# Nanobody mutations at the surface of RsfS

The starting design is a 125-residue nanobody modelled against the ribosomal silencing factor RsfS from Erysipelothrix sp. All structures and effects described here are computed rather than measured, with each mutation judged by comparing predicted interfaces.

Target sequence: MNNLILEKTIKVLQDKLAKEINIIDFQKENPFTDYFVICETGSQRQIDAVLSGFNELRKKEEIEIRDIDGKASSGWVAIDLYDVVVHVFDKETRNHYEIDKLFYKYPQKMVKEDVSDLS

Starting nanobody: QVQLVESGGGVVQTGDSLMLSCTVSGHSFMKGVYGWFRQTPRKQREFVAAIFVLEGKTIYGNSVKGRFTVSRDNAKNMVYLRMNSLKPEDTAVYFCAVHEGPNVDDVRPEDFDYWGQGTQVTVSS

Predicted structure:
Amino acid sequence: MNNLILEKTIKVLQDKLAKEINIIDFQKENPFTDYFVICETGSQRQIDAVLSGFNELRKKEEIEIRDIDGKASSGWVAIDLYDVVVHVFDKETRNHYEIDKLFYKYPQKMVKEDVSDLS
Amino acid sequence: QVQLVESGGGVVQTGDSLMLSCTVSGHSFMKGVYGWFRQTPRKQREFVAAIFVLEGKTIYGNSVKGRFTVSRDNAKNMVYLRMNSLKPEDTAVYFCAVHEGPNVDDVRPEDFDYWGQGTQVTVSS
């Protein structure tokens, strides 16, 4: 990984059991952020667990959160970490909006699941 | 605690250009829709332009299409309205507004959740 914030983001998401983690690389063409990280959870309550994970990351690693857009109850929250914007969905809302497809012309990479997922 | 503050209004001549700015603070609308509206004392609020942040799509009211451009500076969390070829009919108070969701069905004032206080633009003959 060539971005420390991106690596820490993926770790938080995996620790909170977020699935289908997709990284969109804007290739420095977006002046606002370098990456989107798009993922889903099984429920709106699990979105709250993800939010708590990023708050812990902020406190323990002194990583800045610029802002948070949305609520877990809406099924879609965006977390702005400056170099990375994390989009956390419940499954139904992700399937509804399909935002990954809006960025098809940029490189995208699905994060592999942890080593224990097939044991 | 969400605040939108317009700036850049003033008095200009017919044919001039002017750029309005909208500073957004207190919250980032990374998936929202930003709109510009305008109002004269005796008319209803008219849609001017909108930018759909997630898609990067822009739309314009018929009376300003081809003359006005809406844009956003993601790094500064600012929205702009560049107004070219201004006419006396463009005289109004201009408002910046934001809708929290990724899309709106129509671009109507009631679809927007937060509003600025407005900035006056006066176009002299």
């Amino acid at each position: 990984m060539n971005n420390l914030i991106l690596e820490k983001t993926i770790k938080v998401l995996q620790d909170k059991l977020a699935k289908e983690i997709n990284i969109i690389d804007f290739q420095k063409e977006n002046p606002f952020t370098d990456y989107f990280v798009i993922c889903e959870t099984g429920s709106q309550r699990q979105i709250d667990a993800v939010l708590s994970g990023f708050n812990e990351l902020r406190k323990k690693e002194e990583i800045e959160i610029r802002d948070i857009d949305g609520k877990a109850s809406s099924g879609w929250v965006a977390i702005d970490l400056y170099d990375v914007v994390v989009h956390v969905f419940d499954k139904e809302t992700r399937n509804h909006y399909e935002i990954d497809k809006l960025f098809y012309k940029y490189p995208q990479k699905m994060v592999k699941e942890d080593v224990s997922d097939l044991s | 605690q969400v605040q939108l503050v317009e700036s850049g209004g003033g008095v200009v001549q017919t044919g001039d250009s002017l750029m309005l700015s909208c500073t957004v603070s207190g919250h980032s609308f990374m998936k929202g829709v930003y709109g510009w509206f305008r109002q004269t004392p005796r008319k209803q609020r008219e849609f001017v332009a909108a930018i759909f942040v997630l898609e990067g799509k822009t739309i314009y009211g018929n009376s300003v299409k081809g003359r006005f451009t809406v844009s956003r500076d993601n790094a500064k969390n600012m929205v702009y309205l560049r107004m070219n070829s201004l006419k006396p009919e463009d005289t109004a108070v201009y408002f910046c507004a934001v809708h929290e969701g990724p899309n709106v069905d129509d671009v109507r004032p009631e679809d927007f959740d937060y509003w600025g206080q407005g900035t006056q633009v006066t176009v002299s003959s």

Numbering runs sequentially along each chain and follows no antibody scheme. The nanobody's CDR1 lies along a target strand, where His27 and the backbone of Ser28 hydrogen-bond to Asp67, and the backbones of Met30 and Lys31 to Asp69. In CDR2, Leu54 meets a hydrophobic patch formed by the target's strand residues Phe36 and Trp76 and helical Ile99, Leu102 and Phe103. Pro102 of CDR3 rests against the target's Trp76 and Tyr97, and framework Asn74 against its Phe32.

Mutations always refer to the nanobody. Each round is compared with the working design, the best so far.

## Round 1: His27Asn + Lys31Leu + Leu54Asn

Together these mutations are predicted to be severely damaging, and the variant cannot be placed reliably. They alter His27, which bonds to the target's Asp67 and Ile68 backbone, remove the positive charge beside its Asp69, and put a polar amide at the hydrophobic patch. Any of these could contribute. The starting design is kept.

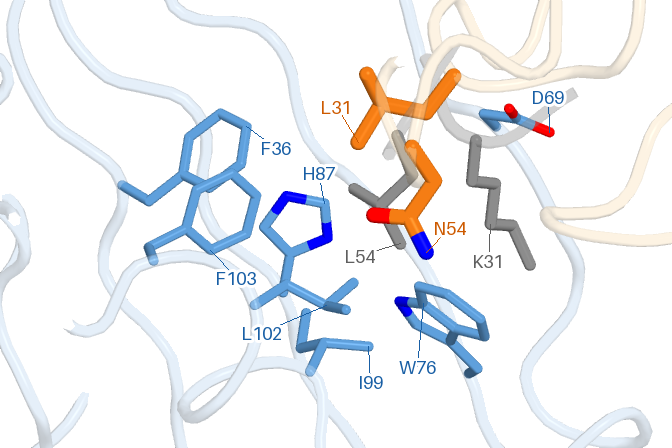
Leu54Asn and Lys31Leu on the earlier pose, with old side chains gray, new ones orange and target residues, including Phe36, Asp69 and Trp76, blue. In every panel, a dashed line is a polar contact in that particular model; a bond that most other predictions lack is treated as absent in the text.

## Round 2: Lys31Ile

Lys31Ile is predicted to be damaging and is set aside. In CDR1, lysine lies against the target's Asp69 and Trp76 and hydrogen-bonds to the Trp76 backbone, whereas the isoleucine variant has no dependable pose. A branched, uncharged side chain probably lacks the reach and polar tip that suit this spot.

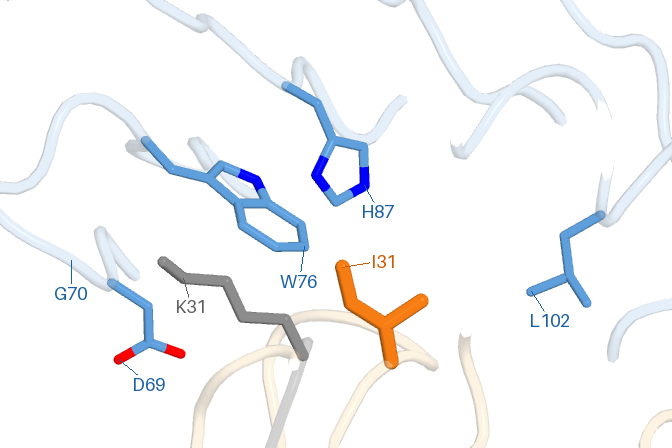
Lys31Ile with target Asp69, Gly70 and Trp76.

## Round 3: Ser28Asn + Pro102Gly

This pair is predicted to be highly damaging and is dropped. Ser28 sat against the target's Asp67, and Pro102 against its Trp76 and Tyr97, but the variant's position is uncertain. Glycine removes a nonpolar ring and may loosen CDR3, although its effect cannot be separated from that of Asn28.

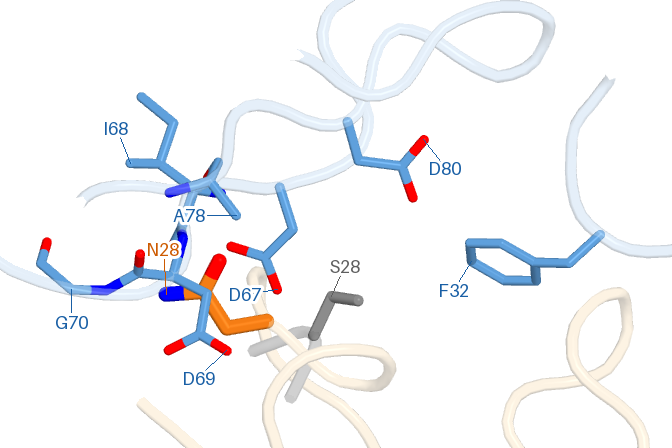
Ser28Asn on the earlier pose, with target Asp67, Ile68 and Asp69.

## Round 4: Leu54Lys + Pro102His

The prediction for these mutations is severely damaging, so neither is retained. Both replace nonpolar residues that lean on the target's Trp76, and no convincing complex emerges. Lysine would bring a charge into the hydrophobic patch, while histidine is larger and more polar than proline; either could be costly.

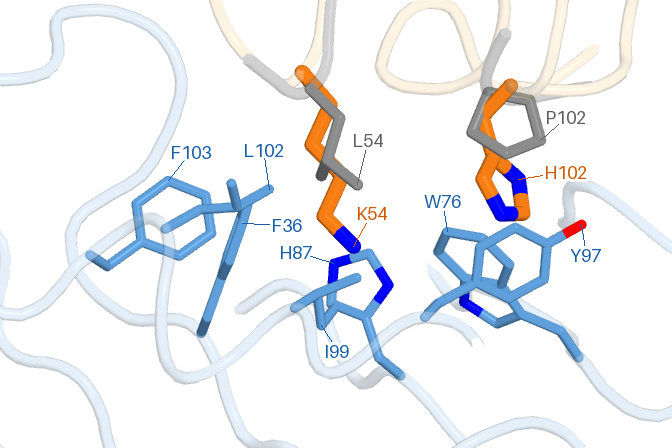
Leu54Lys and Pro102His on the earlier pose, with target Phe36, Trp76 and Tyr97.

## Round 5: Gly26Tyr + His27Thr + Pro102Ile

This combination is predicted to be strongly damaging and is discarded. Gly26 only grazed the target's Asp67, but His27 hydrogen-bonded to it, and the shorter threonine may not reach. Ile102 keeps a nonpolar surface while giving up proline's backbone constraint. Without a trustworthy pose, the cause remains open.

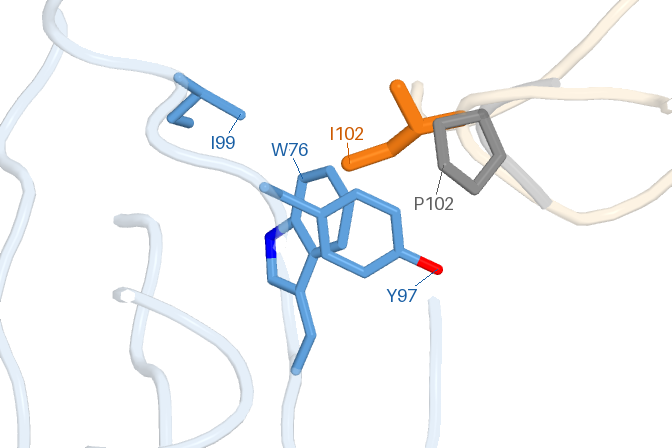
Pro102Ile on the earlier pose, with target Trp76, Tyr97 and Ile99.

## Round 6: Pro102Tyr

On its own, Pro102Tyr is predicted to be damaging. Proline's contacts with the target's Trp76 and Tyr97 give way to an unresolved binding mode. Although aromatic neighbours might seem to invite another aromatic ring, the site appears to prefer a compact residue or a constrained CDR3. Proline stays.

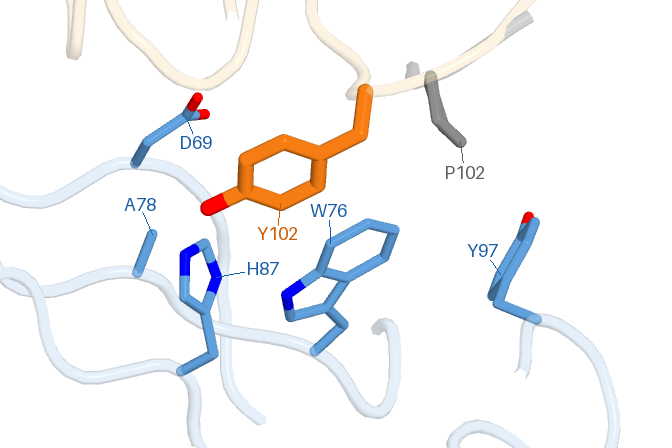
Pro102Tyr on the earlier pose, with target Trp76, His87 and Tyr97.

## Round 7: Ser28Met + Glu55Asp

These mutations are predicted to be highly advantageous, and the variant becomes the working design. Ser28 contacted the target's Asp67, whereas Met28 spreads across its Asp69, Gly70, Trp76, Val77 and Ala78. In CDR2, Glu55 brushed the target's Leu102, while Asp55 settles against its Phe103. Flexible, nonpolar methionine plausibly covers strand surface that serine cannot, though neither mutation is tested alone.

Neighbouring contacts shift too. The nanobody's Phe29 backbone now bonds to the target's Asp69, Lys31 lies against Trp76 and Tyr97, and Met30 reaches Val85 and His87.

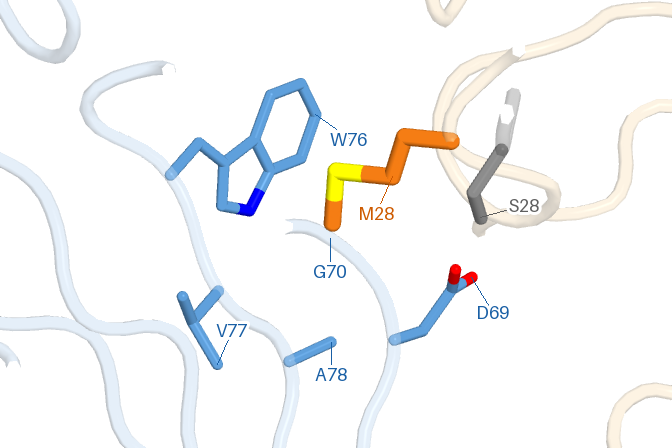
Ser28Met, with the old binder laid onto the new pose, beside target Asp69, Trp76 and Ala78.

## Round 8: Phe29Tyr + Lys31Ile + Asn103Thr

Taken together, these mutations are predicted to be severely damaging and are not kept. Previously Phe29 bonded to the target's Asp69 through its backbone, Lys31 met Trp76 and Tyr97, and Asn103 in CDR3 skimmed Leu102. The variant has no settled pose. Lys31Ile is a suspect given round 2, but the others cannot be judged individually here.

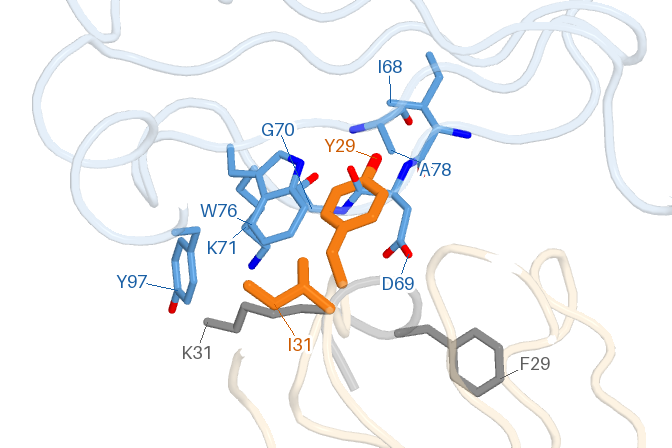
Lys31Ile and Phe29Tyr on the earlier pose, with target Asp69, Trp76 and Tyr97.

## Round 9: Lys31Met

Lys31Met is predicted to be strongly damaging. Methionine still contacts the target's Trp76 and also meets Asp69, but loses lysine's contact with Tyr97. Because the two side chains are similarly long and unbranched, the result suggests that the charged amine matters, perhaps through attraction to the acidic target strand. Lysine remains.

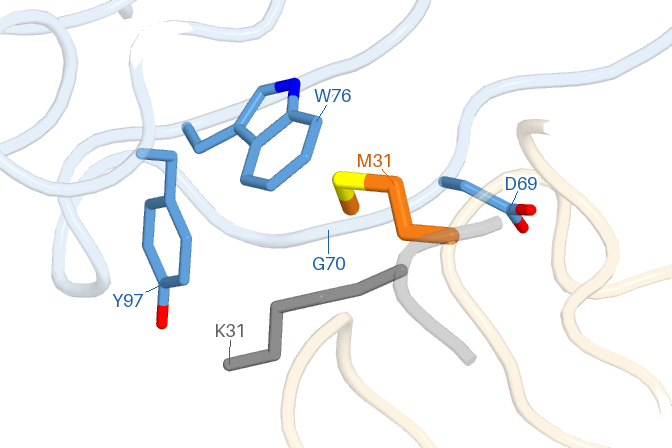
Lys31Met with target Asp69, Trp76 and Tyr97.

## Round 10: Phe29Asn + Lys31Phe

This pair is rejected, as it is predicted to be highly damaging. Phe29's backbone bond to the target's Asp69 and Lys31's contacts with Trp76 and Tyr97 have no reliable counterparts in the variant. Position 31 again loses its charge, and replacing Phe29 might also disturb the shape of CDR1.

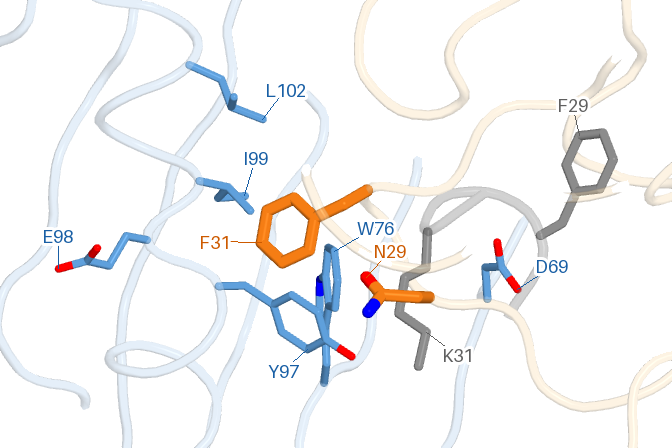
Lys31Phe and Phe29Asn on the earlier pose, with target Asp69, Trp76 and Tyr97.

## Round 11: Asp55Tyr + Pro102Ile

A severely damaging effect is predicted, leaving the working design unchanged. Asp55 lay against the target's Phe103, and Pro102 against its Tyr97 and Leu102; the new complex is poorly defined. Bulkier residues may crowd this helical surface, though either mutation could be responsible.

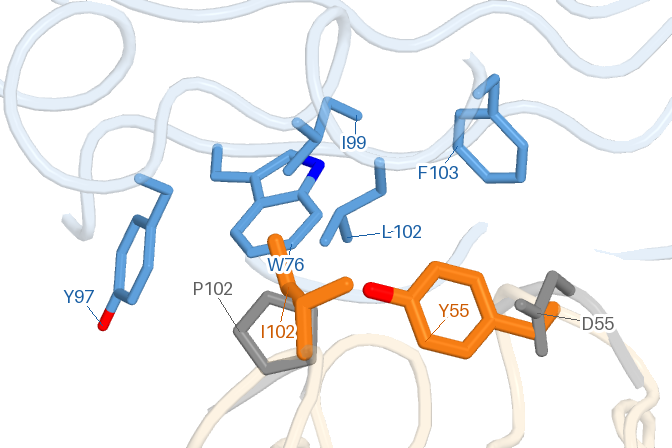
Pro102Ile and Asp55Tyr on the earlier pose, with target Tyr97, Leu102 and Phe103.

## Round 12: Phe29Arg + Leu54Phe + Pro102Gln

These mutations are predicted to be strongly damaging and are abandoned. They touch all three CDRs, affecting the backbone bond to the target's Asp69, the contact with its Phe36, Ile99 and Phe103, and the contact with its Tyr97 and Leu102. With no credible pose, the loss cannot be assigned to one site.

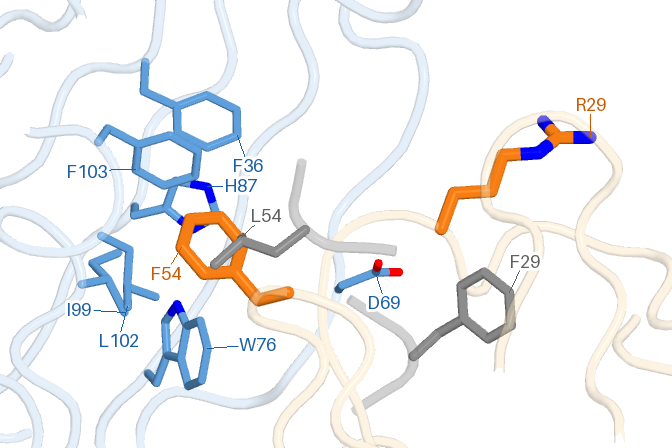
Leu54Phe and Phe29Arg with target Phe36, Asp69 and Phe103.

## Round 13: Leu54Arg

Alone, Leu54Arg is predicted to be severely damaging. Leucine nestles among the target's Phe36, Ile99 and Phe103, while the arginine variant finds no clear placement. A long, charged side chain is probably hard to bury here, consistent with the earlier variants carrying asparagine or lysine. Leucine is retained.

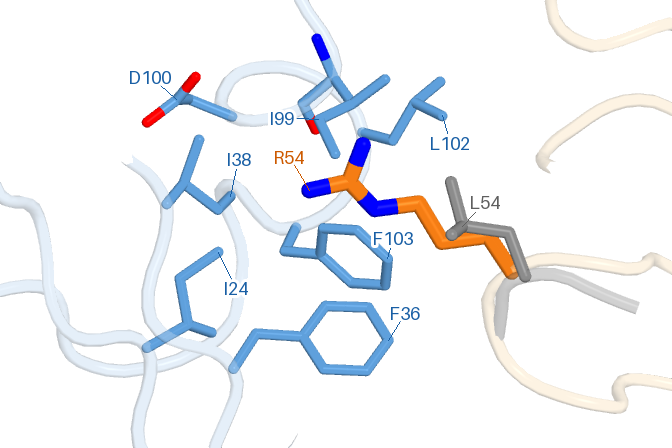
Leu54Arg on the earlier pose, with target Phe36, Ile99 and Phe103.

## Round 14: Met30Leu + Leu54Val + Pro102Met

This set is predicted to be highly damaging and goes no further. Met30 contacted the target's Asp69, Val85 and His87, Leu54 the hydrophobic patch, and Pro102 the target's Tyr97 and Leu102. The variant's pose is unreliable even though every replacement is nonpolar, suggesting that shape matters at one or more of these sites.

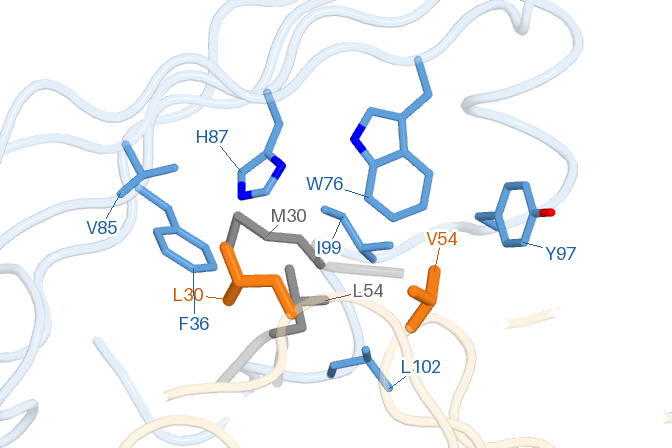
Met30Leu and Leu54Val with target Phe36, Val85 and His87.

## Round 15: Asn103Thr

Asn103Thr is predicted to be advantageous and joins the working design. Asparagine at this CDR3 position only skimmed the target's Leu102, whereas threonine sits firmly against it, perhaps because its methyl group suits leucine better than an amide does. The same mutation was part of round 8, showing how a combination can hide a useful change.

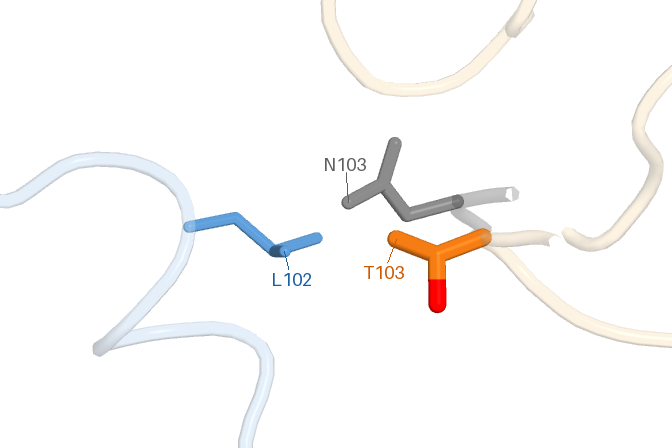
Asn103Thr with target Leu102.

## Round 16: Gly32Asn + Asp55Glu + Gly56Ser

Jointly, these mutations are predicted to be advantageous, and all are carried forward. Position 32 in CDR1 has no steady target contact before or after. Restoring Glu55 trades firm contact with the target's Phe103 for light contact with Leu102 and Phe103, while Ser56 in CDR2 newly brushes its Asn30. The nanobody's Lys31 also loses contact with Tyr97. These contacts do not explain the gain, although replacing glycines might steady the loops.

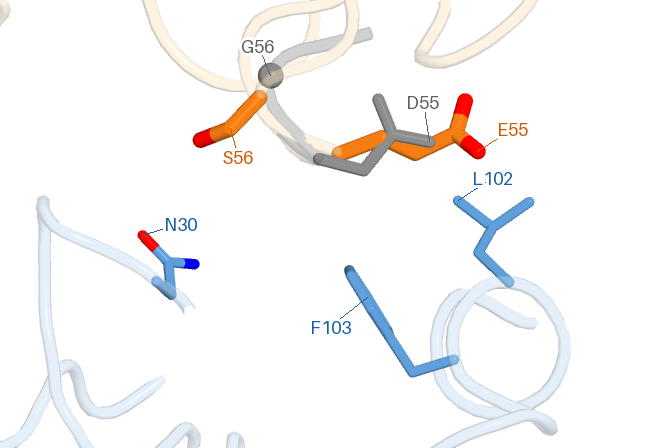
Asp55Glu and Gly56Ser with target Asn30, Leu102 and Phe103.

## Round 17: Ser56Asp

Ser56Asp is predicted to be tolerated, with essentially no change. Serine lightly touches the target's loop at Asn30, and aspartate does so at Asn30 and Pro31. This position seems peripheral enough to accept a charge without benefiting from it. The working design keeps serine.

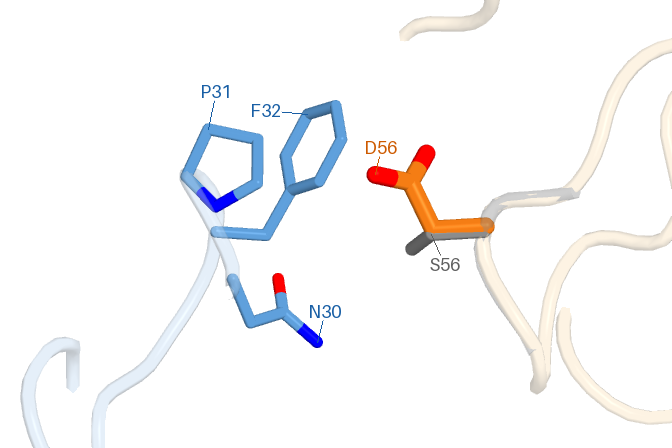
Ser56Asp with target Asn30, Pro31 and Phe32.

## Round 18: Leu54Phe

Leu54Phe is predicted to be strongly damaging and is not adopted. Phenylalanine preserves leucine's contacts with the target's Phe36, Trp76, Ile99 and Phe103, and extends to His87, Phe89 and Leu102. The wider contact does not itself explain the loss; the larger, rigid ring may fit poorly or displace neighbouring loops.

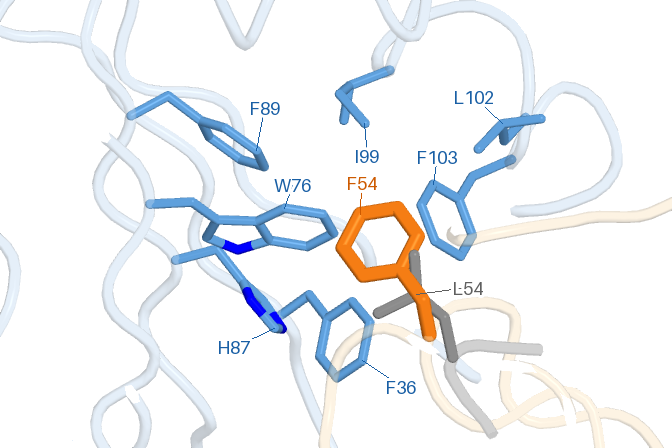
Leu54Phe with target Phe36, Trp76, Phe89 and Phe103.

## The final design

The best design overall comes from round 16 and differs from the start by Ser28Met + Gly32Asn + Gly56Ser + Asn103Thr. Its interface is modelled with confidence and is predicted to be much better than the starting one.

Final nanobody: QVQLVESGGGVVQTGDSLMLSCTVSGHMFMKNVYGWFRQTPRKQREFVAAIFVLESKTIYGNSVKGRFTVSRDNAKNMVYLRMNSLKPEDTAVYFCAVHEGPTVDDVRPEDFDYWGQGTQVTVSS

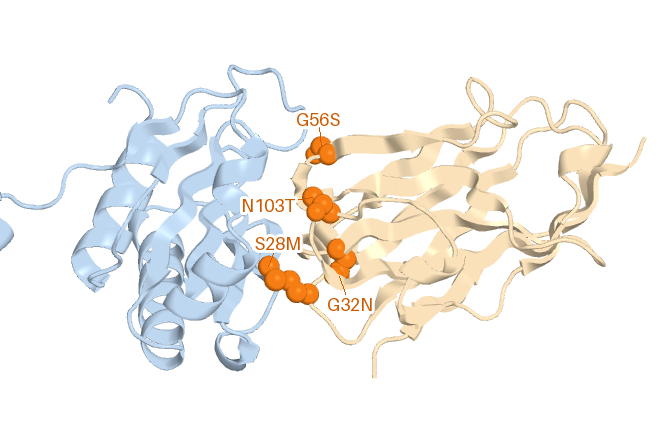
The final complex, with the target pale blue, the nanobody pale orange and side chains that differ from the start as orange spheres.

## What the predictions favor against RsfS

Along the target's strands, the predictions favor a CDR1 that bonds to Asp69 through the backbones of Phe29 and Met30. Flexible, nonpolar side chains suit this surface: Met28 covers the target's Trp76, Val77 and Ala78, and Met30 reaches its Val85. Met28 arrived with Asp55, but the later return to Glu55 suggests that methionine is the more important change. Position 31 favors lysine against the target's Trp76, with both isoleucine and methionine predicted to be damaging.

The target's patch of Phe36, Trp76, Ile99 and Phe103 favors a medium-sized aliphatic residue, leucine, at nanobody position 54. In CDR3, compact Pro102 suits the target's Tyr97, and Thr103 its Leu102. Framework contacts complete the interface, with Arg72 and Asn74 against the target's Phe32 and Ala75 against its Asp67, while nanobody position 56 accepts serine or aspartate.

The changes to avoid in the nanobody, according to these predictions, are removing the charge at 31, adding charge or aromatic bulk at 54, and replacing the proline at 102, although only tyrosine is tested alone there.